# Designing an antibody against an IrrE N-terminal-like domain-containing protein

The target, an IrrE N-terminal-like domain-containing protein from Erysipelotrichaceae: MKLPKKLYICGIKFEIVEKPVICKGDTGLTRGLVNFLNDTIEIDSELSDDRKVQVLIHECLHAIFDLSGNTEICTDEKAVQSIATAVYCTLKENNLLSFL

The starting antibody Fv, heavy chain (H:) then light chain (L:), each numbered sequentially from 1: VH: QVQLQQPGADLVRPGVSVKLSCKASGYTFTDHIMNWVKQRPGQGLEWIGMILPSLEVARLSQKFKDKATLTVDKSSSTAYMQLSSPTSEDSAVYYCAREHKKHSAFEYWGQGTLVTVSA VL: DIVLTQSPASLTVSLGQRATISCRASKSLANYLHNDLEWYQQKPGQPPKLLIYRATNLQSGIPARFSGSGSRTDFTLTINPVEADDVATYYCQQDLDYPETFGGGTKLEIK

A model of the two together, with the target as the first chain:
Amino acid sequence: MKLPKKLYICGIKFEIVEKPVICKGDTGLTRGLVNFLNDTIEIDSELSDDRKVQVLIHECLHAIFDLSGNTEICTDEKAVQSIATAVYCTLKENNLLSFL
Amino acid sequence: QVQLQQPGADLVRPGVSVKLSCKASGYTFTDHIMNWVKQRPGQGLEWIGMILPSLEVARLSQKFKDKATLTVDKSSSTAYMQLSSPTSEDSAVYYCAREHKKHSAFEYWGQGTLVTVSA
Amino acid sequence: DIVLTQSPASLTVSLGQRATISCRASKSLANYLHNDLEWYQQKPGQPPKLLIYRATNLQSGIPARFSGSGSRTDFTLTINPVEADDVATYYCQQDLDYPETFGGGTKLEIK
Repeated sequence: MKLPKKLYICGIKFEIVEKPVICKGDTGLTRGLVNFLNDTIEIDSELSDDRKVQVLIHECLHAIFDLSGNTEICTDEKAVQSIATAVYCTLKENNLLSFL
Repeated sequence: QVQLQQPGADLVRPGVSVKLSCKASGYTFTDHIMNWVKQRPGQGLEWIGMILPSLEVARLSQKFKDKATLTVDKSSSTAYMQLSSPTSEDSAVYYCAREHKKHSAFEYWGQGTLVTVSA
Repeated sequence: DIVLTQSPASLTVSLGQRATISCRASKSLANYLHNDLEWYQQKPGQPPKLLIYRATNLQSGIPARFSGSGSRTDFTLTINPVEADDVATYYCQQDLDYPETFGGGTKLEIK
């Protein structure tokens, strides 16, 4: 399954970009990043296809929470990750992407 | 005042790599994706690929994966496309085109560089 | 890859009449509230010029006699009335997915 070229989130176009190393922040390791300066979502190109989709959902949630004004949730990485995992499983187990 | 300046022509010997330039002015270079388009004489338009200057990430169509390399120089607001090992099939006009940030259409085009690969 | 099929390949109309150009996509170009389909005009020796974006939106500076319609897989560029300045080749383009692709072009001529 290949990633989409772009996504519209709350009316903003985000370009989906795959690259080998996304970010070397304080922890030095990240697999995805939503970048509001460039309106991009960066995904680690070395991930498996399934993991790329999971990371994309995770970054979409960051964008959704930030753009909707839910900044406290947006900064709670554990909550975002757990919601992203649940969304991925729900979509995958029910084949919901095929209806869209 | 958005302008994309390309050289009008480039005569190229077979097998000698050539690097085409597209100098942008009149806008913030890193805010927009730059696309490259090929047009052989009398033929239609063919998308080569894109580069996002802010991240220096490029995407090429499969046909051009081993033929073209896209780069930028942010300090001079210039996009480049390098053609490796040119053959007569690479003789064409090559356009750079700036993508609109929101709707993605190619709003601004360079005048194109006519590349002629001599036999 | 998304294939765009334009018809006709060439079209001859009289001044003042309507020209209709078709573009059919091998996959739906619908993306939420719009369709990711553009129309360009190209005159000999010139780069393409954007006419219509997102299937129906007239680009700034383009005369209102150009219009785009259609959705999903079937799209139409309409020129009404056709003027002498409209002699050109017209291309559709999709930007829904990589690789981006163009239609084969439609050459418009005037009787």

The structures and the effects on binding described here were all computed with a structure prediction model, not measured, and no experiment has confirmed them.

## Design 1: L:R54F

Against the starting antibody, the L:R54F variant was predicted to win on affinity. Position 54 sits in CDR-L2, where the arginine had made a hydrogen bond to the target's Y8. The phenylalanine gave that up and only grazed Y8. Nearby, though, L:Y32 now rested against Y8, and across the interface H:L55 reached the target's V17. Swapping a charged side chain for an aromatic one may have favored nonpolar contact around Y8, but F54's own light touch does not fully explain the gain. L:R54F was carried forward, and this design became the incumbent.

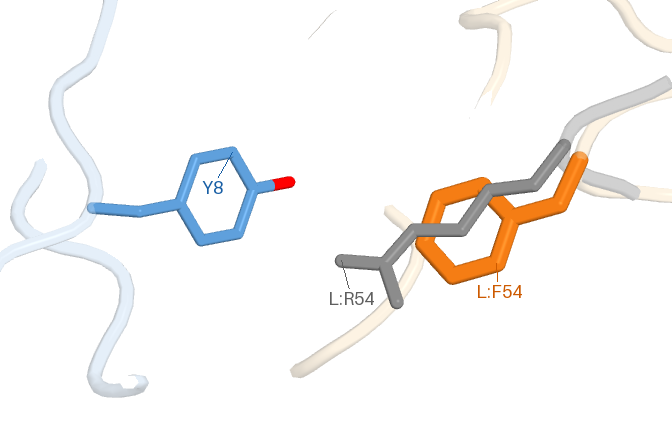
Close-up of L:R54F near the target's Y8, with the old side chain in gray, the new one in orange and the target in blue. Only one of the repeated predictions is pictured each time, with dashes for its possible hydrogen bonds; the discussion ignores those that don't recur across predictions.

## Design 2: L:N31D

Once L:N31D was adopted, the binder was predicted to bind the target about as before. This residue is in CDR-L1, and the asparagine had lain against the target's Y8. The aspartate dropped that contact and formed a salt bridge with the target's K6 instead. An acid opposite a lysine is sound chemistry, but here it came at the price of the Y8 contact, and the two may simply have offset each other. The incumbent stayed as it was, with N31 in place.

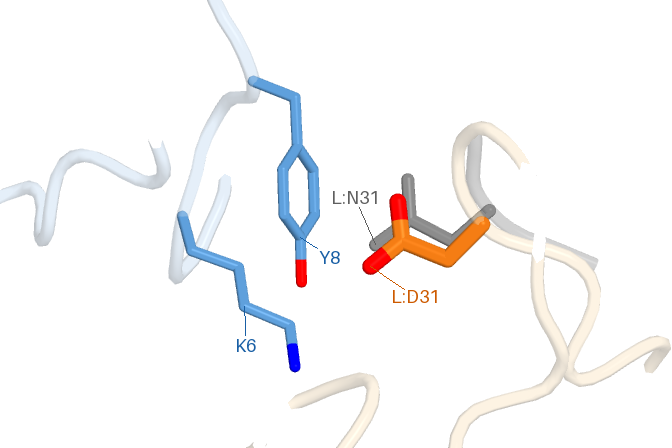
Close-up of L:N31D, with the target's K6 and Y8.

## Design 3: H:V57W

H:V57W was, by prediction, a better binder. Position 57 belongs to CDR-H2, where the valine had nestled against the target's V17 and K19. The tryptophan kept both of those contacts, and its side chain added a hydrogen bond to the backbone of the target's E18. Tryptophan is larger than valine and can hydrogen-bond through its side chain, which valine cannot, so the extra bond probably contributed. As the only mutation in this design, it earned the credit alone. W57 joined F54 in the new incumbent.

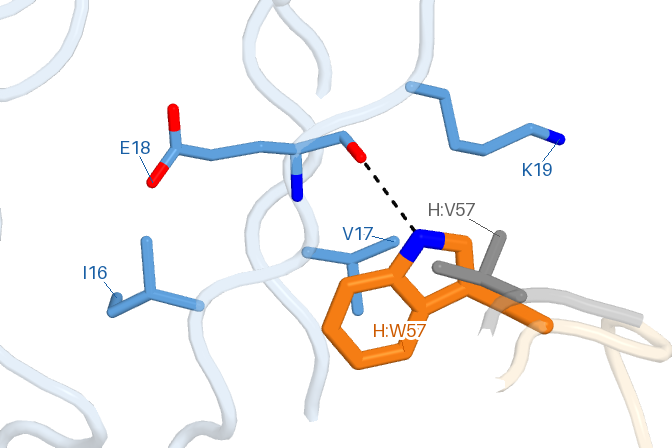
Close-up of H:V57W, with the target's I16, V17, E18 and K19.

## Design 4: H:S104G, L:D36V and L:D97T

Carrying H:S104G, L:D36V and L:D97T, the binder was predicted to bind far worse than the incumbent. In the incumbent, H:S104 in CDR-H3 hydrogen-bonded to the target's K13, L:D36 in CDR-L1 formed a salt bridge with K6, and L:D97 in CDR-L3 had a marginal contact with K5. The model could not place this variant reliably on the target, so there are no new contacts to compare. Both light-chain mutations removed a negative charge close to a lysine, which may have hurt, but the three changes came together and cannot be separated here. None was kept.

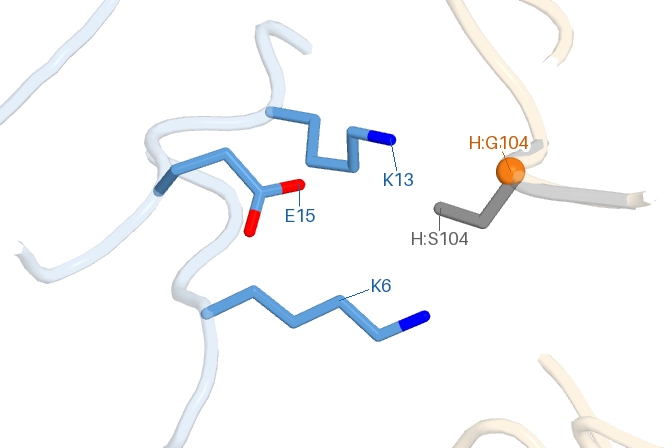
Close-up of H:S104G, with the variant laid onto the earlier design's pose and the target's K6, K13 and E15 drawn.

## Design 5: L:E100Y

Against the incumbent, the L:E100Y variant was predicted to lose heavily on affinity. Position 100 is in CDR-L3, where the glutamate had sat against the target's K5 and formed a salt bridge with it. The tyrosine still touched K5 and even made a hydrogen bond to it, but the charge pairing was gone. L:Y98 picked up a hydrogen bond to the target's E15, while the backbone of L:D95 lost its hydrogen bond to K5. The likeliest reason for the drop is that a neutral side chain cannot replace a negative charge facing a lysine. E100 stayed in the incumbent.

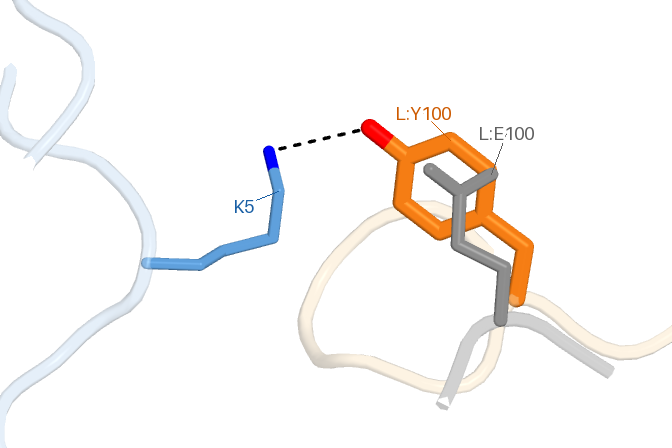
Close-up of L:E100Y, with the target's K5.

## Design 6: H:S54G, L:Y32L and L:F54L

Once H:S54G, L:Y32L and L:F54L were adopted, the binder was predicted to bind the target more loosely. In CDR-H2, H:S54 had hydrogen-bonded to the target's N38, and the glycine kept only a faint contact there. In CDR-L1, L:Y32 had covered the target's Y8 and G11; in CDR-L2, L:F54 had brushed Y8. Neither leucine held a lasting contact with the target. H:L55 moved onto N38 and off V17, and H:K101 gained a salt bridge with the target's D39. Losing two aromatic side chains near Y8 may have mattered, but this design cannot say which mutation did the damage. All three were dropped.

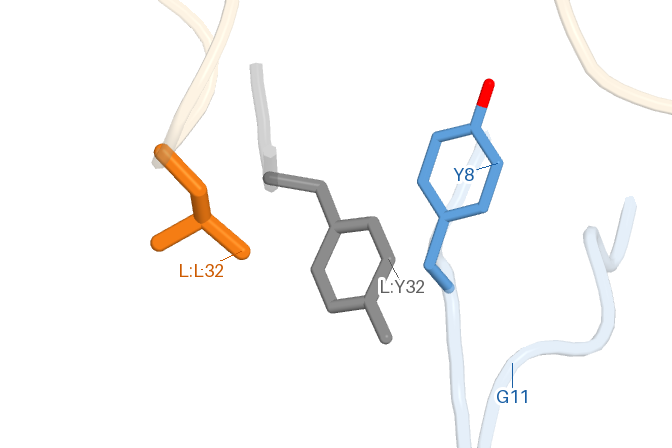
Close-up of L:Y32L, with the target's Y8 and G11.

## Design 7: H:I33L, H:R59K and L:D36E

H:I33L, H:R59K and L:D36E together: by prediction, little or no change in binding. In CDR-H1, H:I33 had rested against the target's E15, and the leucine did the same. In CDR-H2, neither R59 nor K59 made a lasting contact. In CDR-L1, L:E36 kept the salt bridge of D36 with K6 and added contact with Y8, including a hydrogen bond. Elsewhere, the backbone of H:H100 gained a hydrogen bond to K13, and that of L:D95 lost one to K5. Each swap kept the character of the original side chain, which fits the flat result. The incumbent went on unchanged.

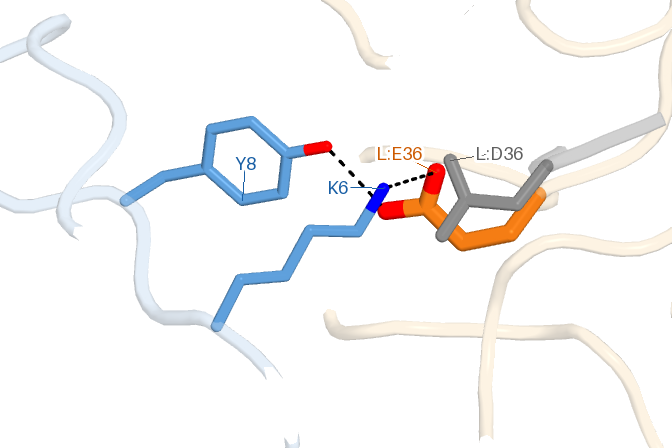
Close-up of L:D36E, with the target's K6 and Y8.

## Design 8: L:D36G

Carrying L:D36G, the binder was predicted to bind worse than the incumbent. This was the same CDR-L1 position, now tested alone. The aspartate's salt bridge with the target's K6 disappeared, and the glycine had no lasting contact of its own. L:H34 also came away from Y8, while the backbone of H:H100 gained a hydrogen bond to K13. Glycine has no side chain to carry a charge, so the loss of the K6 pairing is the natural suspect. D36 remained.

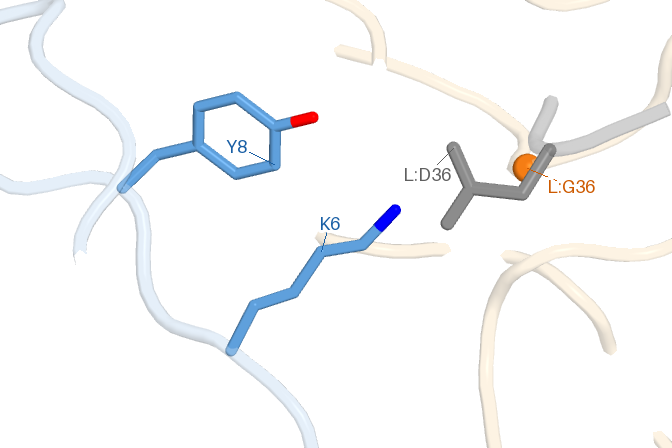
Close-up of L:D36G, with the target's K6 and Y8.

## Design 9: H:K102T

Against the incumbent, the H:K102T variant was predicted to roughly tie on affinity. Position 102 lies in CDR-H3, where the lysine had only skimmed the target's Y8 and K13. With threonine there, the residue's backbone made a hydrogen bond to Y8. The lysine had contributed little contact to lose, but why the new bond brought no visible benefit is not clear from the contacts. K102 was retained.

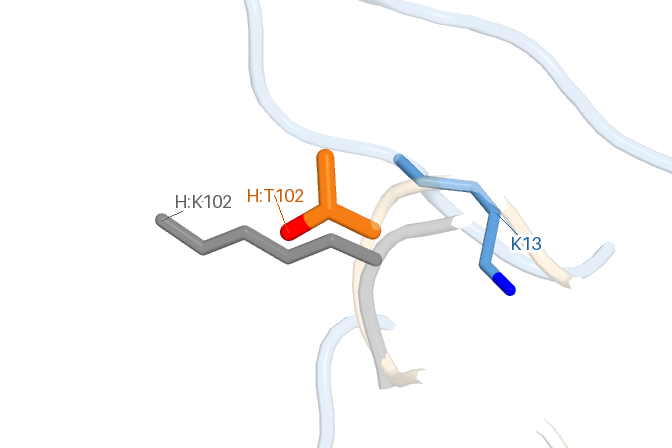
Close-up of H:K102T, with the target's K13.

## Design 10: H:W57I, L:N31L and L:D36Y

Once H:W57I, L:N31L and L:D36Y were adopted, the binder was predicted to bind the target far more loosely. In CDR-H2, I57 kept the contact with V17 but lost K19 and the hydrogen bond to the backbone of E18. In CDR-L1, L31 still lay against Y8, while Y36 exchanged the salt bridge with K6 for contact with Y8.

The binder also shifted on the target. H:R59 gained a salt bridge with E15 and a hydrogen bond to the backbone of I16, and H:M50 met E15. H:E99 moved away from E15, whose like charge it had been near, but H:K101 and H:S104 lost their hydrogen bonds to K13. The new contacts evidently did not compensate; the missing charge opposite K6 may be part of the reason, though the mutations cannot be told apart. The incumbent kept W57, N31 and D36.

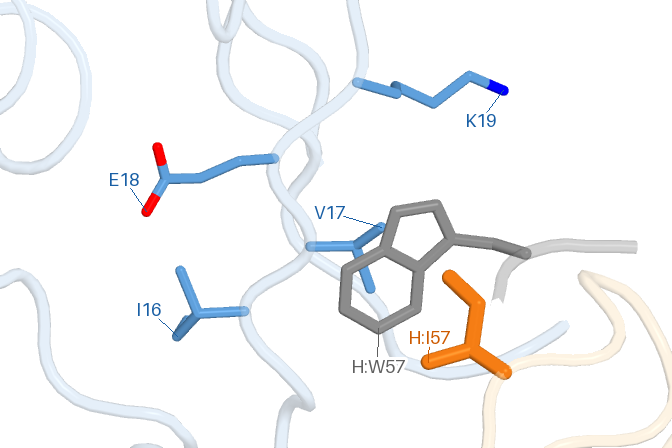
Close-up of H:W57I, with the target's I16, V17, E18 and K19.

## Design 11: L:L96I

L:L96I: by prediction, about the same binding. Position 96 is in CDR-L3, at the margin of the contact. The leucine had just reached the target's K5; the isoleucine just reached K5 and K6. The two side chains are alike in size and both nonpolar, so a flat result is unsurprising. L96 stayed.

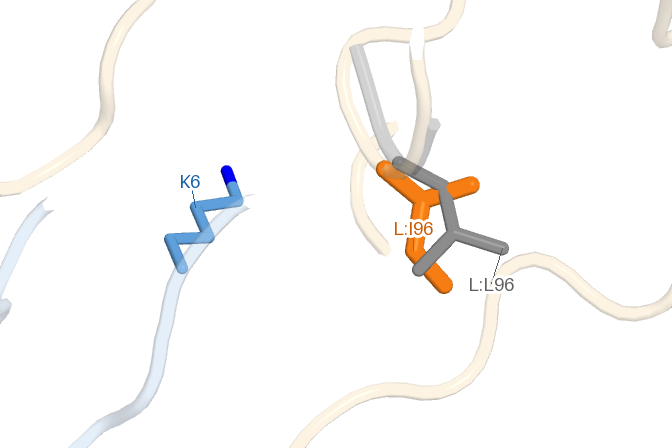
Close-up of L:L96I, with the target's K6.

## Design 12: H:L55W, L:N31D and L:Y98A

Carrying H:L55W, L:N31D and L:Y98A, the binder was predicted to bind far worse than the incumbent. H:L55 in CDR-H2 had been in contact with the target's V17, T40 and E42, L:N31 in CDR-L1 with Y8, and L:Y98 in CDR-L3 with K5. Again the model gave no dependable placement, so the new contacts are unknown. L:N31D had made little difference alone in an earlier background, which points suspicion at the other two. Y98A removes a large aromatic side chain and W55 is much bulkier than leucine, but either could be responsible. All three were set aside.

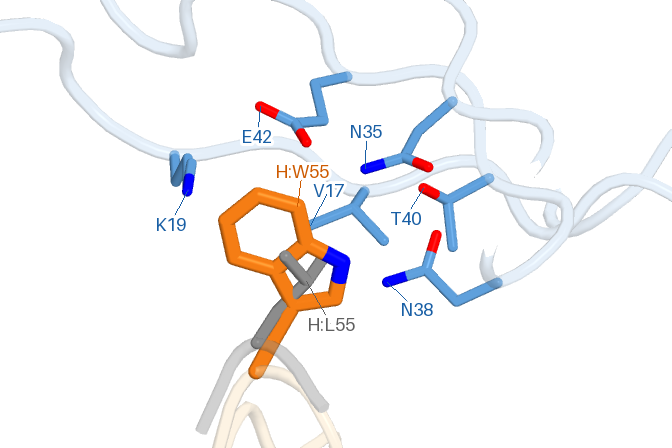
Close-up of H:L55W, with the target's V17, K19, N35, N38, T40 and E42.

## Design 13: L:Y32H

Against the incumbent, the L:Y32H variant was predicted to come out about even on affinity. In CDR-L1, the tyrosine had covered the target's Y8 and G11; the histidine kept Y8 and let G11 go. Histidine is smaller but still aromatic, which may be why it served about as well against Y8. Y32 remained in the incumbent.

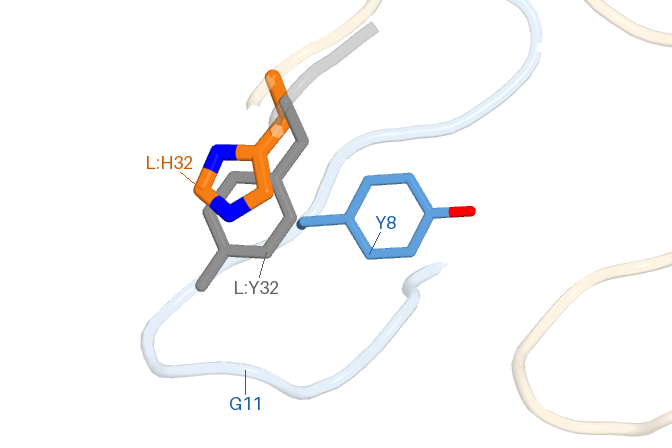
Close-up of L:Y32H, with the target's Y8 and G11.

## Design 14: H:L52M, H:K102E and L:N31I

Once H:L52M, H:K102E and L:N31I were adopted, the binder was predicted to bind the target more tightly. In CDR-H2, L52 had made slight contact with V17 and T40; M52 settled firmly against both and against E15. In CDR-H3, the backbone of E102 made a hydrogen bond to K13, where K102 had made only a glancing contact. In CDR-L1, I31 kept N31's contact with Y8 and added K6.

There were costs: H:L55 left T40, and H:E99 lost its salt bridge with K13. The broader nonpolar contact from M52 and I31 may have outweighed them, but the gain belongs to the trio. All three mutations were carried forward, alongside F54 and W57, in a new incumbent.

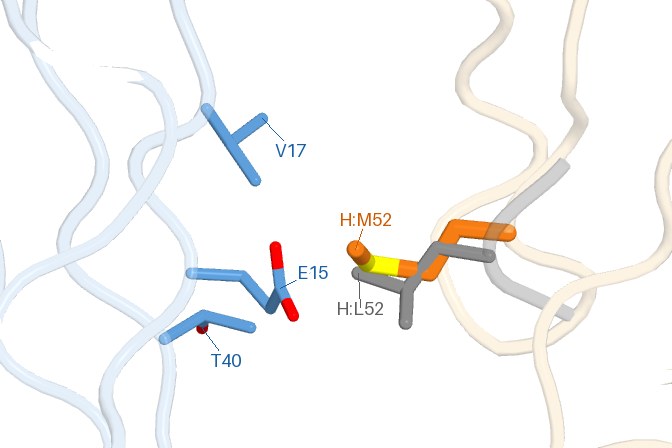
Close-up of H:L52M, with the target's E15, V17 and T40.

## Design 15: L:I31M, L:Y32N and L:D95W

L:I31M, L:Y32N and L:D95W together: by prediction, a worse binder. In CDR-L1, M31 matched I31's contacts with K6 and Y8, while N32 kept Y8 but lost G11. In CDR-L3, D95 had paired with K6 through a salt bridge, and its backbone had hydrogen-bonded to K5 and K6. W95 lay against K6 and kept only the backbone bond to it. The backbone of L:L96 gained a hydrogen bond to K6, but L:H34 lost its contact and hydrogen bond with Y8. Removing the negative charge at 95 is a plausible cause, not an isolated one. The incumbent stood.

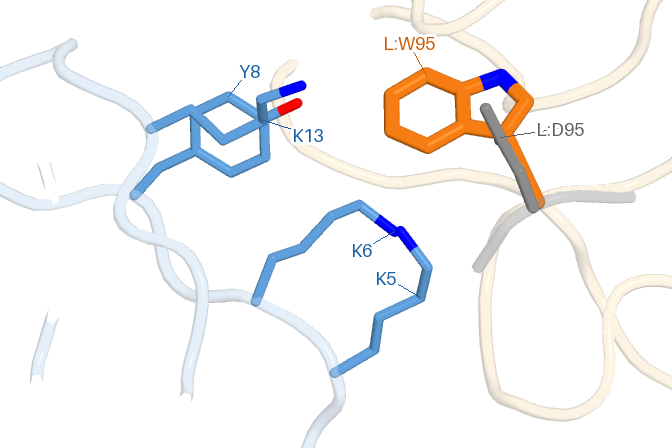
Close-up of L:D95W, with the target's K5, K6, Y8 and K13.

## Design 16: L:L96Y

Carrying L:L96Y, the binder was predicted to bind much like the incumbent. Back at the CDR-L3 margin, both the leucine and the tyrosine made only slight contact with the target's K5 and K6. A larger aromatic side chain found no firmer hold there, which fits the lack of change. L96 stayed.

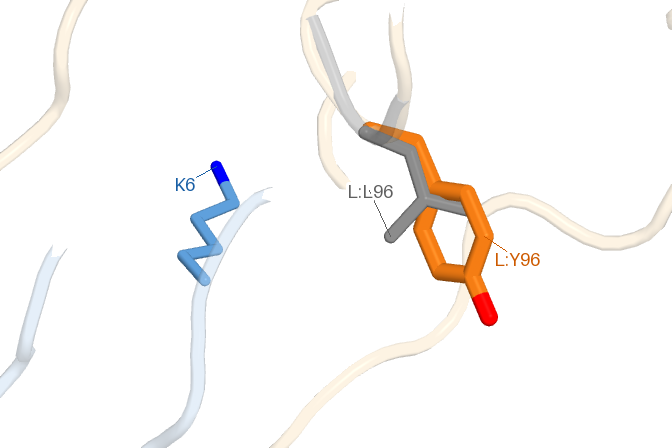
Close-up of L:L96Y, with the target's K6.

## The final design

The best design overall was the one from design 14, carrying H:L52M, H:V57W, H:K102E, L:N31I and L:R54F. It was predicted to bind far better than the starting antibody, with moderate confidence in the modelled interface.

The final antibody, heavy chain then light chain: VH: QVQLQQPGADLVRPGVSVKLSCKASGYTFTDHIMNWVKQRPGQGLEWIGMIMPSLEWARLSQKFKDKATLTVDKSSSTAYMQLSSPTSEDSAVYYCAREHKEHSAFEYWGQGTLVTVSA VL: DIVLTQSPASLTVSLGQRATISCRASKSLAIYLHNDLEWYQQKPGQPPKLLIYFATNLQSGIPARFSGSGSRTDFTLTINPVEADDVATYYCQQDLDYPETFGGGTKLEIK

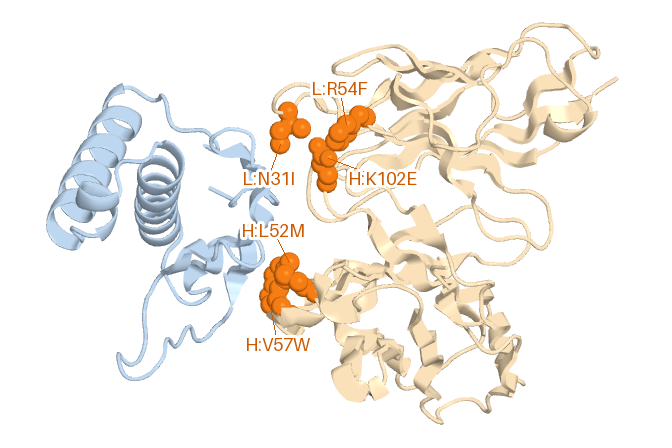
The whole final complex, with the target in pale blue, the binder in pale orange and the side chains that differ from the start as orange spheres.

## What this target wants from a binder

The predictions favor negative charge on the light chain, facing the target's lysines. L:E100 opposite K5 and L:D36 opposite K6 have the clearest support, since replacing either one alone with a neutral residue cost predicted affinity. At 36, glutamate also appeared acceptable. L:D95, also paired with K6, looks worth keeping, though its replacement was tested only in company.

Around the target's Y8, they favor aromatic or nonpolar side chains. Phenylalanine at L:54 helped on its own. At L:32, tyrosine and histidine did about equally well, while leucine and asparagine appeared only in losing combinations. L:31 was more forgiving: aspartate alone was neutral, and isoleucine was part of a winning trio.

On the heavy chain, they favor a large side chain that can also hydrogen-bond at H:57, where tryptophan met V17 and E18. Methionine at H:52 and glutamate at H:102 came with a gain, but neither was tested alone. Leucine at H:55 and serine at H:54 and H:104 are sensible to keep, with the same reservation.

The main thing to avoid is trading away an acid that faces K5 or K6, even for a side chain that still touches the lysine. Little should be expected from L:96, where isoleucine and tyrosine both left predicted binding about the same.